The target is an S24 family peptidase from Paraburkholderia. Its site consists mainly of strands and loops, which present a mix of aromatic, aliphatic and charged side chains to the binder, a nanobody (VHH).

Target sequence: MDASKARPVFVVDTSRSLENEEQYAGDSKPVSSVKYASIATDDPGAFLIPVTDATMSPRYRPGEHVLVEPGEKYEAGDDVYVQLRRGERMIRELMSLDGLAIELAAHNCPGEPRVRIPLSDVQFIYYVSHAVPPRRIKTLSLG

Starting nanobody: EVQLVESGGGLVQAGGSLRLSCVASGITLKNRIMAWYRQPPGNERDWVATIPGGAPLYADSVKGRFTVSRDNAKNTLYLQMNSLEPEDTATYYCWDYENMIWGQGTLVTVSS

In silico complex, binder last:
């Protein structure tokens, strides 16, 4: 990847909707800082989310962030960031996809079966590209 | 419905200046992470600048020449472009990071 194409990619507030079908119209809350990393990506919509639990360990460990690329195609075998219409969000491996449902699995849940989720329950599915280590995360003071 | 509308593009000679505007409707721009991208003819969109609610960040190719600002009263994002070069020729787009939406773009042509 050409390092001259690196740009800031921001950590987004996962408590706020990232839904393509619902638009957020209100004021963004005032914050004193934002987190980002300089990452070469071809996806202008790319963003970072924190890994907060061990469900995808060791591939994605708590304290890391992952790069989410909403404009990239995903297929079985990829890791995905999924939001359900009820609001639940997760990072999972996409085990299969058909025209009606997806099957998801966590890396670090031995003995748990794949979970089948109807597409009608899914708000979005976004491709997860790779982990970003904590040392790469920068804080920008906003004032 | 959230919409972003860019304007202010046109033909300018090298060394000249332009100010682009991006008027937002359906959202409030205050404190929102907004960006400018550009698409040179026959090429992919390239990142130009981001204003994350505070001090802007710029691509190396435009630092010192371009300035992003916003006017919260007019709900408008600006891109001031100085010392323009032919390589700055592109369609310029504003981007709302939170809703992941583009405007329709405004064409800037820089002639020698």
């Amino acid at each position: 990847m050409d390092a001259s194409k690196a740009r800031p990619v921001f950590v987004v507030d996962t408590s706020r909707s990232l839904e393509n079908e619902e638009q957020y119209a209100g004021d963004s809350k005032p914050v004193s800082s934002v987190k980002y990393a300089s990452i070469a990506t071809d996806d202008p919509g790319a963003f970072l989310i924190p890994v907060t639990d061990a469900t995808m360990s060791p591939r994605y460990r708590p304290g890391e962030h992952v790069l989410v690329e909403p404009g990239e195609k995903y297929e079985a075998g990829d890791d995905v960031y999924v939001q359900l219409r009820r609001g639940e969000r997760m990072i999972r491996e996409l085990m299969s996809l058909d025209g009606l449902a997806i099957e998801l699995a966590a890396h670090n849940c031995p003995g748990e079966p794949r979970v089948r989720i109807p597409l009608s329950d899914v708000q979005f599915i976004y491709y997860v590209s790779h982990a970003v280590p904590p040392r790469r995360i920068k804080t920008l003071s906003l004032g | 419905e959230v919409q972003l509308v860019e304007s202010g593009g046109g033909l300018v000679q090298a060394g000249g200046s332009l100010r682009l505007s991006c008027v937002a409707s359906g959202i409030t721009l205050k404190n929102r992470i907004m960006a400018w991208y550009r698409q040179p003819p026959g090429n992919e969109r390239d990142w130009v600048a981001t204003i994350p609610g505070g001090a802007p960040l710029y691509a190396d190719s435009v630092k010192g020449r371009f300035t992003v600002s916003r006017d919260n009263a007019k709900n408008t994002l600006y891109l001031q472009m100085n010392s323009l070069e032919p390589e700055d020729t592109a369609t310029y787009y504003c981007w709302d990071y939170e809703n992941m939406i583009w405007g329709q773009g405004t064409l800037v042509t820089v002639s020698s």

Nothing here is measured: structures and outcomes alike are computed. Residues are numbered sequentially along each chain, not by an antibody scheme. Every mutation is in the binder, and each design is built on and compared with the incumbent, the best design so far.

## Design 1: K30Q and R32W

Lys30 and Arg32 in CDR1 both graze target Ser28. Does K30Q with R32W favour or disfavour binding?

Prediction: The pair disfavours binding, and the starting design stays. No reliable pose emerges, so contacts cannot explain the loss or assign it to either mutation.

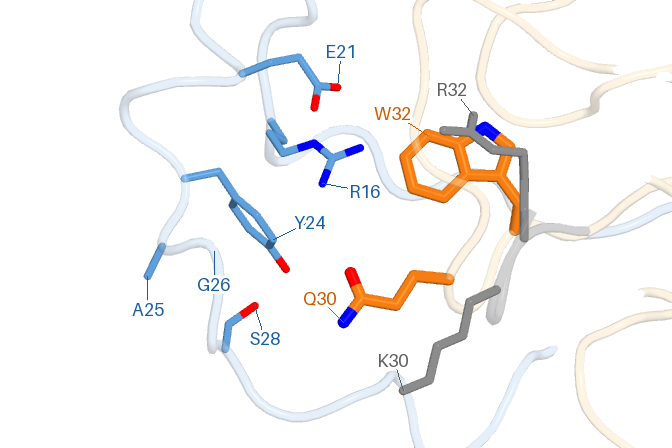
K30Q and R32W with target Arg16, Tyr24 and Ser28; close-ups show old side chains in gray, new ones in orange and target residues in blue. In every panel, a dashed line is a polar contact in that particular model; the text goes by what most predictions agree on, which may be fewer bonds.

## Design 2: Y97R

Tyr97 in CDR3 rests against target Phe10. Does Y97R hurt or help binding?

Prediction: It hurts badly, and the binder has no dependable placement. A flexible, charged arginine is probably a poor substitute for a ring beside an aromatic surface.

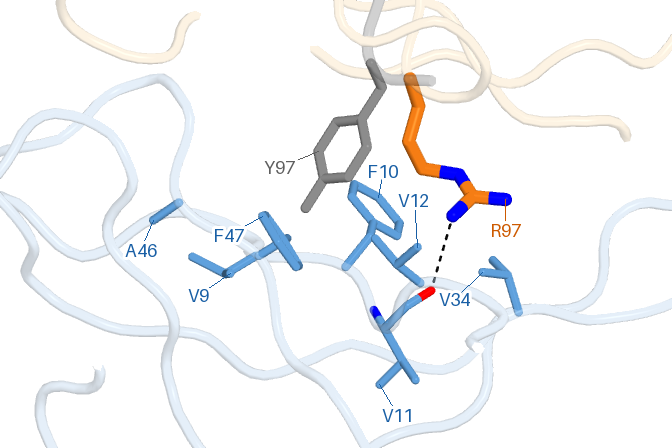
Y97R with target Phe10, Val12 and Phe47.

## Design 3: Y97R and E98Y

In CDR3, Tyr97 lies on target Phe10, and Glu98 hydrogen-bonds to target Ser28. Does Y97R with E98Y leave binding intact?

Prediction: No, modelled binding is severely impaired, and the pose is again uncertain. A tyrosine one position along apparently cannot make up for arginine at 97.

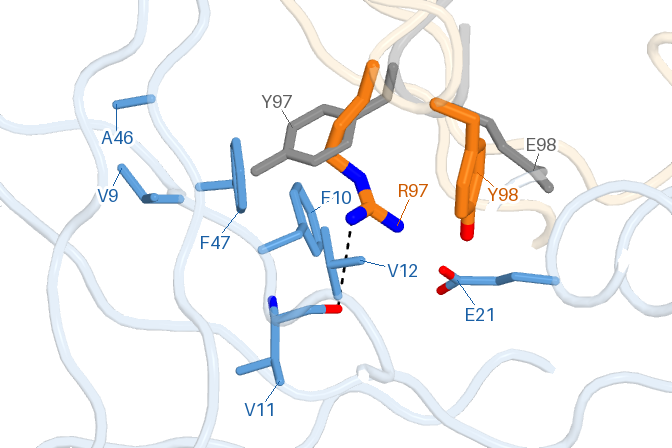
Y97R and E98Y with target Phe10, Glu21 and Phe47.

## Design 4: W95Y and I101P

In CDR3, Trp95 sits against target Gly45, while Ile101 makes no lasting contact. What consequence do W95Y and I101P have for binding?

Prediction: Binding is expected to weaken, and no trustworthy pose is found. The smaller ring may cover the target loop less well, or proline may distort CDR3.

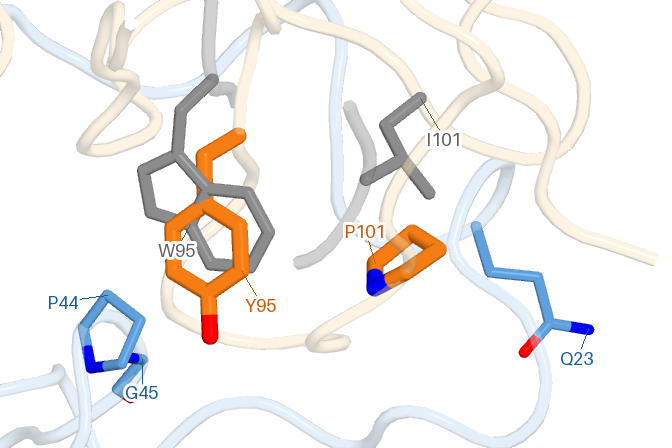
W95Y and I101P with target Gln23, Pro44 and Gly45.

## Design 5: L57F

Leu57 in CDR2 nestles against target Pro8, Phe10 and Leu140. Is L57F worth making?

Prediction: Probably, yes. A gain in binding is predicted, and this becomes the incumbent. Phe57 keeps those partners and also reaches target Tyr36, so the larger ring seems to fill this hydrophobic patch better. Binder Trp95 now lies against target Pro44 and takes over from binder Tyr37 in hydrogen-bonding to its backbone, while binder Met100 no longer packs against target Tyr126.

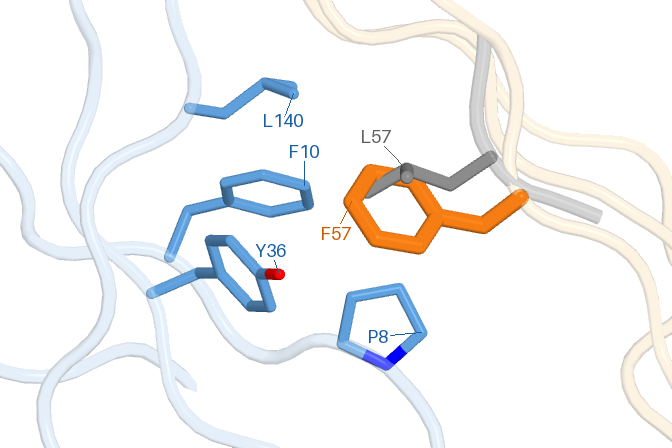
L57F with target Pro8, Phe10, Tyr36 and Leu140.

## Design 6: T28N and P52V

Thr28 in CDR1 has no stable contact in the incumbent, and Pro52 in CDR2 meets target Phe10 and Leu140. Should T28N with P52V be avoided?

Prediction: No, the pair boosts computed binding, and both are carried forward. Asn28 only brushes target Ala25 and Asp27, while Val52 lies against target Phe10 and Leu142. Branched valine may fit this nonpolar surface better, though neither mutation is tested alone.

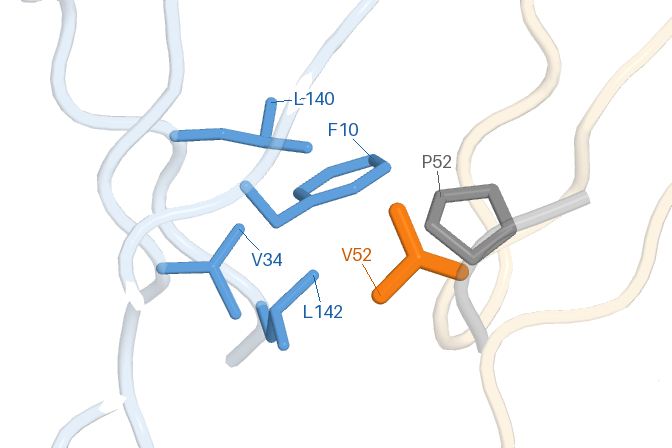
P52V with target Phe10, Leu140 and Leu142.

## Design 7: T50E

Thr50 in CDR2 is tucked against target Pro8 and Phe10. Does T50E favour or disfavour binding?

Prediction: It strongly disfavours binding, leaving no convincing pose. Glutamate probably brings excess length and an unpaired charge into a close, nonpolar space.

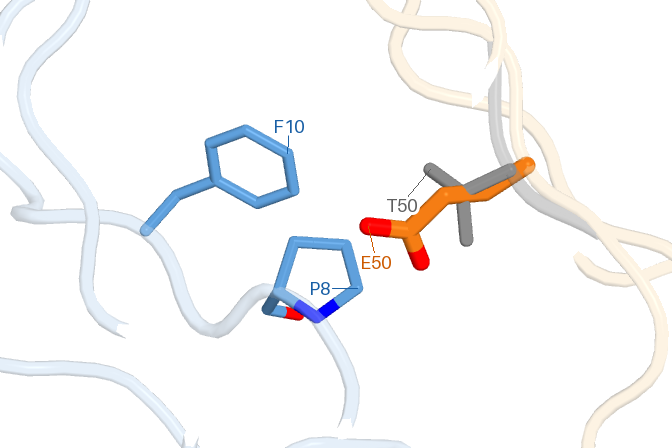
T50E, laid onto the incumbent's pose, with target Pro8 and Phe10.

## Design 8: N28T and F57L

Binder Asn28 brushes target Ala25 and Asp27, and binder Phe57 covers target Pro8, Tyr36 and Leu140. Do the reversions N28T and F57L hurt or help binding?

Prediction: They hurt. Thr28 keeps the same light contacts, while Leu57 trades target Tyr36 for Phe10. Binder Val52 gains target Leu140 and binder Glu98 forms a salt bridge with target Arg16, but these do not compensate. Design 5 points to the lost ring as the likely cause.

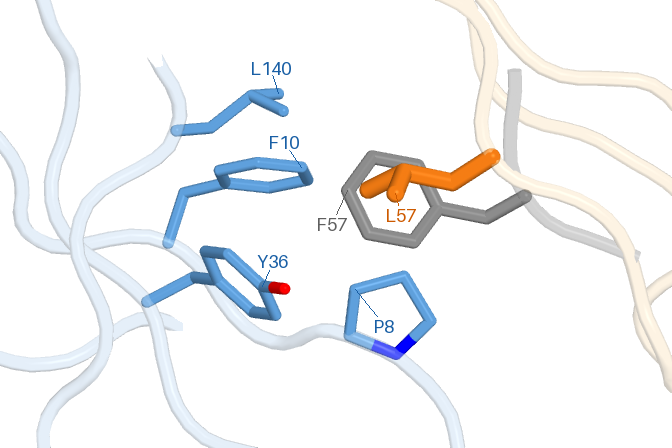
F57L with target Pro8, Phe10, Tyr36 and Leu140.

## Design 9: K30N and I33V

In CDR1, Lys30 skims target Ser28, and Ile33 presses on target Phe10. Does K30N with I33V leave binding intact?

Prediction: No, modelled binding falls sharply. Both new residues keep the old partners, and binder Tyr97 even gains target Phe47, so the contacts do not explain the drop. Shorter valine might fit less snugly, but K30N could equally be responsible.

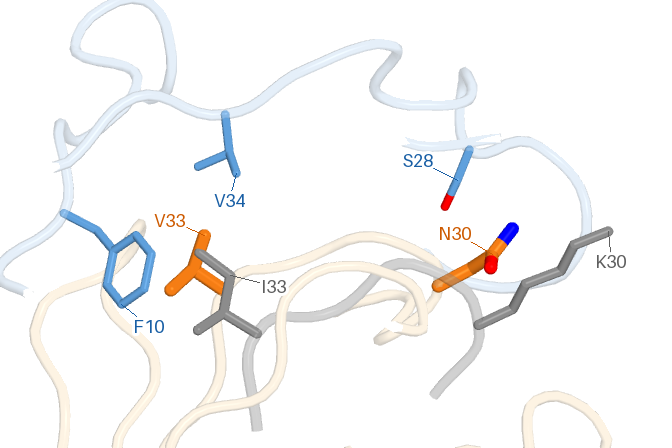
I33V and K30N with target Phe10, Ser28 and Val34.

## Design 10: I27V and V52L

Ile27 in CDR1 lightly touches target Tyr24 and Ala25, and Val52 in CDR2 sits on target Phe10 and Leu142. What consequence do I27V and V52L have for binding?

Prediction: Binding is expected to become much weaker, with no settled pose. Leucine may crowd a space that suits valine, although trimming Ile27 could also disturb CDR1.

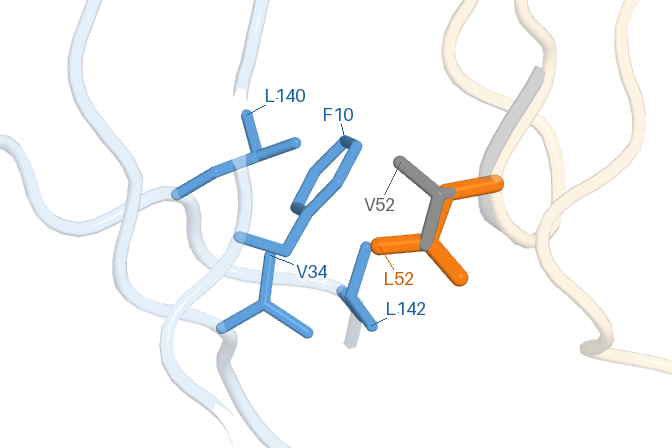
V52L, laid onto the incumbent's pose, with target Phe10, Val34 and Leu142.

## Design 11: N99A and M100S

In CDR3, Asn99 grazes target Gln23 and Tyr24, and Met100 lies against target Arg16, Gly45 and Pro70. Is N99A with M100S worth making?

Prediction: Not for binding; little change is expected, and the incumbent stays. Ser100 loses methionine's contacts, while Ala99 settles on target Tyr24 and binder Asn31 hydrogen-bonds to the backbone of target Ser28. Either gains and losses cancel, or these contacts matter little.

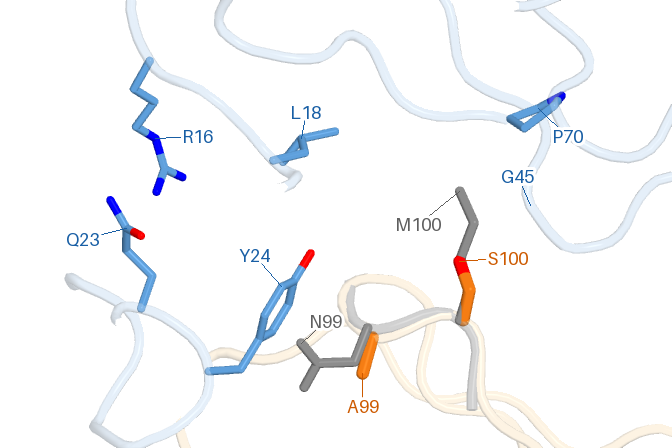
M100S and N99A with target Arg16, Tyr24, Gly45 and Pro70.

## Design 12: N31D and F57Y

Asn31 in CDR1 skirts target Ser28, Lys29 and Pro30, and Phe57 in CDR2 rests on target Pro8, Tyr36 and Leu140. Should N31D with F57Y be avoided?

Prediction: Yes, computed binding drops steeply, and the binder cannot be placed reliably. The added hydroxyl may be costly to bury in the hydrophobic patch, or CDR1 may not tolerate the new charge.

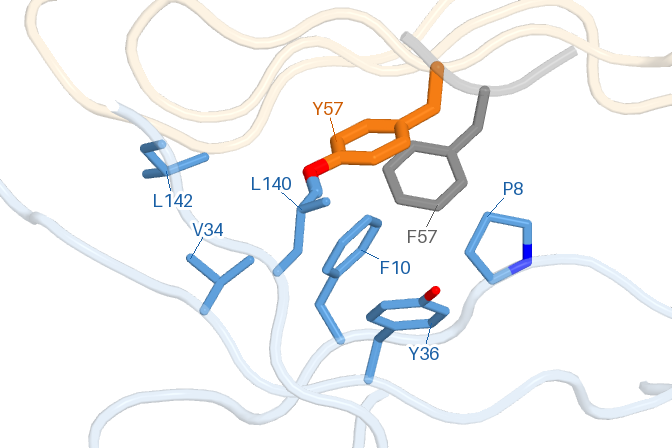
F57Y with target Pro8, Phe10, Tyr36 and Leu140.

## Design 13: Y97F and E98N

Tyr97 in CDR3 touches target Phe10, hydrogen-bonds to the backbone of target Ala46, and bonds through its own backbone to target Arg16, which binder Glu98 just reaches. Does Y97F with E98N favour or disfavour binding?

Prediction: The pair favours binding and joins the incumbent. Phe97 lacks those hydrogen bonds and now lies against target Val12, Gly45 and Phe47. Asn98 remains marginal at target Arg16, and binder Met100 loosens from target Gly45 and Pro70. Without its hydroxyl, the ring may settle into a more nonpolar spot, though E98N may also contribute.

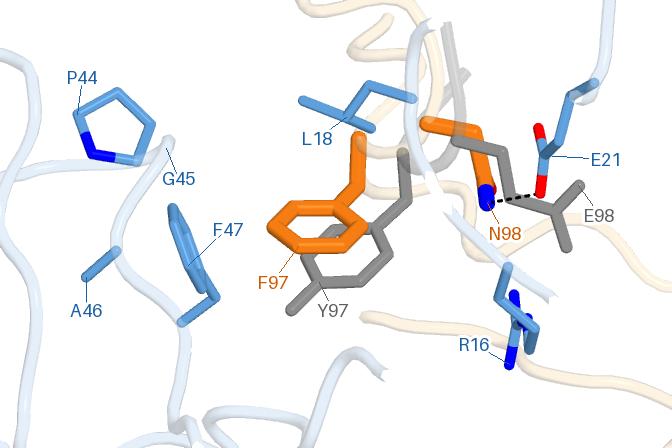
Y97F and E98N with target Arg16, Gly45, Ala46 and Phe47.

## Design 14: T50A and N99L

Thr50 in CDR2 abuts target Phe10, while Asn99 in CDR3 now has no consistent partner. Do T50A and N99L hurt or help binding?

Prediction: They hurt. Ala50 loses its hold on the target. Leu99 meets target Glu21, Tyr24 and Ala25, and binder Ile27, Asn28 and Asn31 close in on target Ala25, Asp27 and Pro30, respectively. Contact with target Phe10 plausibly outweighs all this added packing.

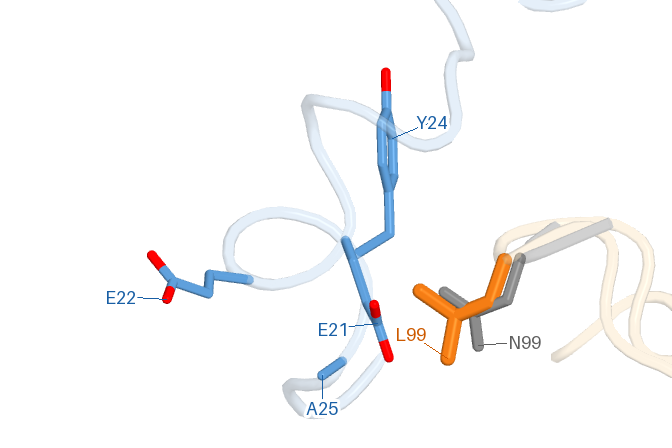
N99L with target Glu21, Tyr24 and Ala25.

## Design 15: I33R and F97V

Ile33 in CDR1 leans on target Phe10, and Phe97 in CDR3 on target Val12, Gly45 and Phe47. Does I33R with F97V leave binding intact?

Prediction: No, modelled binding is greatly impaired. Arg33 still meets target Phe10 and binder Met100 regains target Pro70, but Val97 holds no contact. Valine is probably too short to replace the ring, and a charge beside target Phe10 may add to the cost.

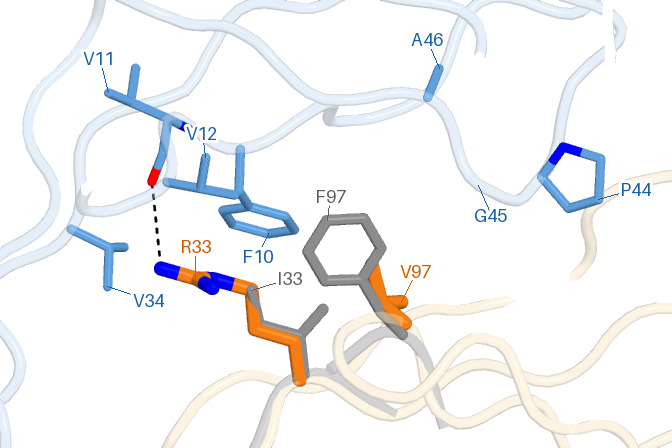
F97V and I33R with target Phe10, Val12 and Gly45.

## Design 16: M100K

Met100 in CDR3 now only brushes target Gly45 and Tyr126. What consequence does M100K have for binding?

Prediction: Essentially none is expected, and methionine stays. Lys100 rests against target Gly45, presumably with its charge in solvent. As in design 11, the position appears tolerant.

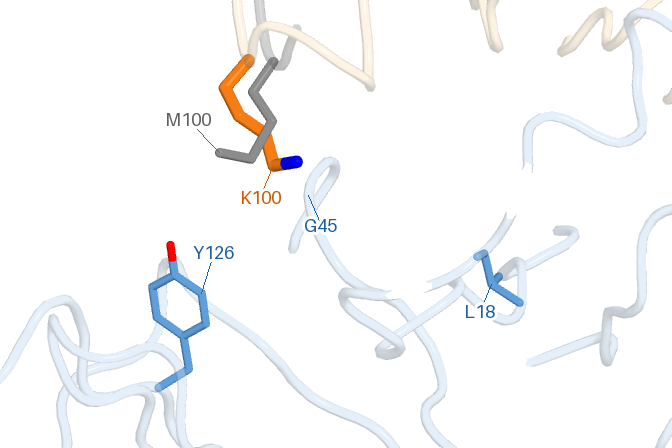
M100K with target Leu18, Gly45 and Tyr126.

## Design 17: R32N and N98E

Arg32 in CDR1 now forms a salt bridge with target Glu22, and Asn98 in CDR3 grazes target Arg16. Is R32N with N98E worth making?

Prediction: Not for binding; it is predicted to stay about the same, so neither is kept. Asn32 loses the bridge, Glu98 just reaches target Glu21, and binder Met100 regains target Pro70. Unless the effects cancel, neither the bridge nor Asn98 adds much, which hints that Y97F matters more in design 13.

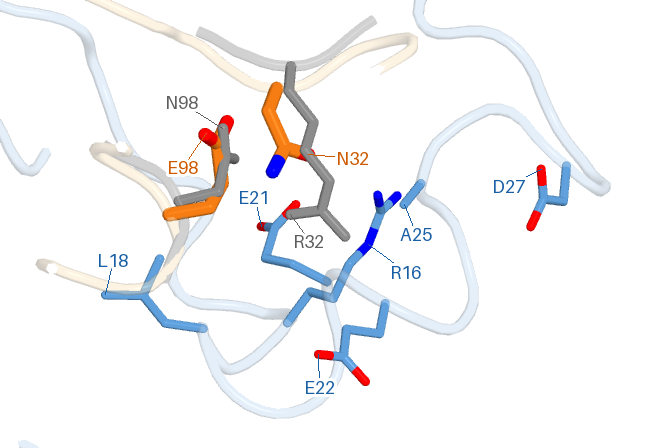
N98E and R32N with target Arg16, Glu21 and Glu22.

## What the target wants

The overall best is design 13, which carries T28N, P52V, L57F, Y97F and E98N. It is predicted to bind far better than the starting nanobody, and its interface is modelled with confidence.

Final sequence: EVQLVESGGGLVQAGGSLRLSCVASGINLKNRIMAWYRQPPGNERDWVATIVGGAPFYADSVKGRFTVSRDNAKNTLYLQMNSLEPEDTATYYCWDFNNMIWGQGTLVTVSS

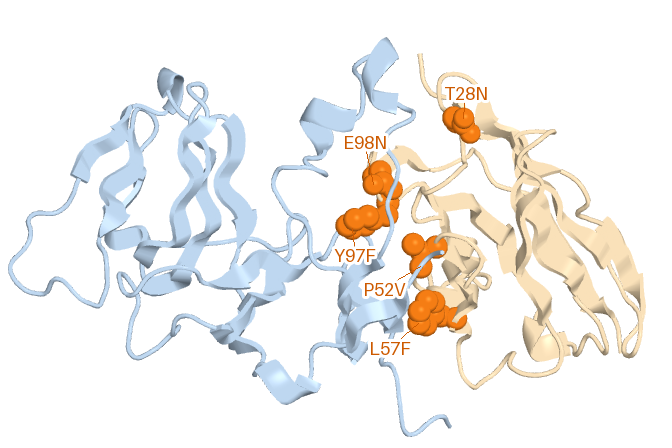
The whole final complex, with the target pale blue, the binder pale orange and the side chains that differ from the start as orange spheres.

The predictions favour closely fitted, uncharged side chains around target Phe10: binder Ile33, Thr50 and Val52, the last also reaching target Leu142. They also favour phenylalanine at binder position 57, against target Pro8, Tyr36 and Leu140, and at 97, against target Val12, Gly45 and Phe47. Of the mutations kept, only L57F is tested alone.

Binder Trp95 packs against target Pro44 and hydrogen-bonds to its backbone. Framework aromatics, never varied here, extend the modelled interface: binder Tyr37 and Trp102 lie on target Pro44, Tyr37 also hydrogen-bonds to target Arg7, and binder Trp47 covers target Arg7 and Pro8. Binder position 100 appears permissive, and neither salt bridges nor extra packing along target residues 21 to 30 show a clear predicted benefit.

The predictions argue most directly against glutamate at binder position 50 and arginine at 97, and prefer phenylalanine to leucine at 57. Paired mutations, where blame is less certain, also caution against shrinking 33, 50, 95 or 97, charging 33, enlarging 52 to leucine, or adding a hydroxyl at 57.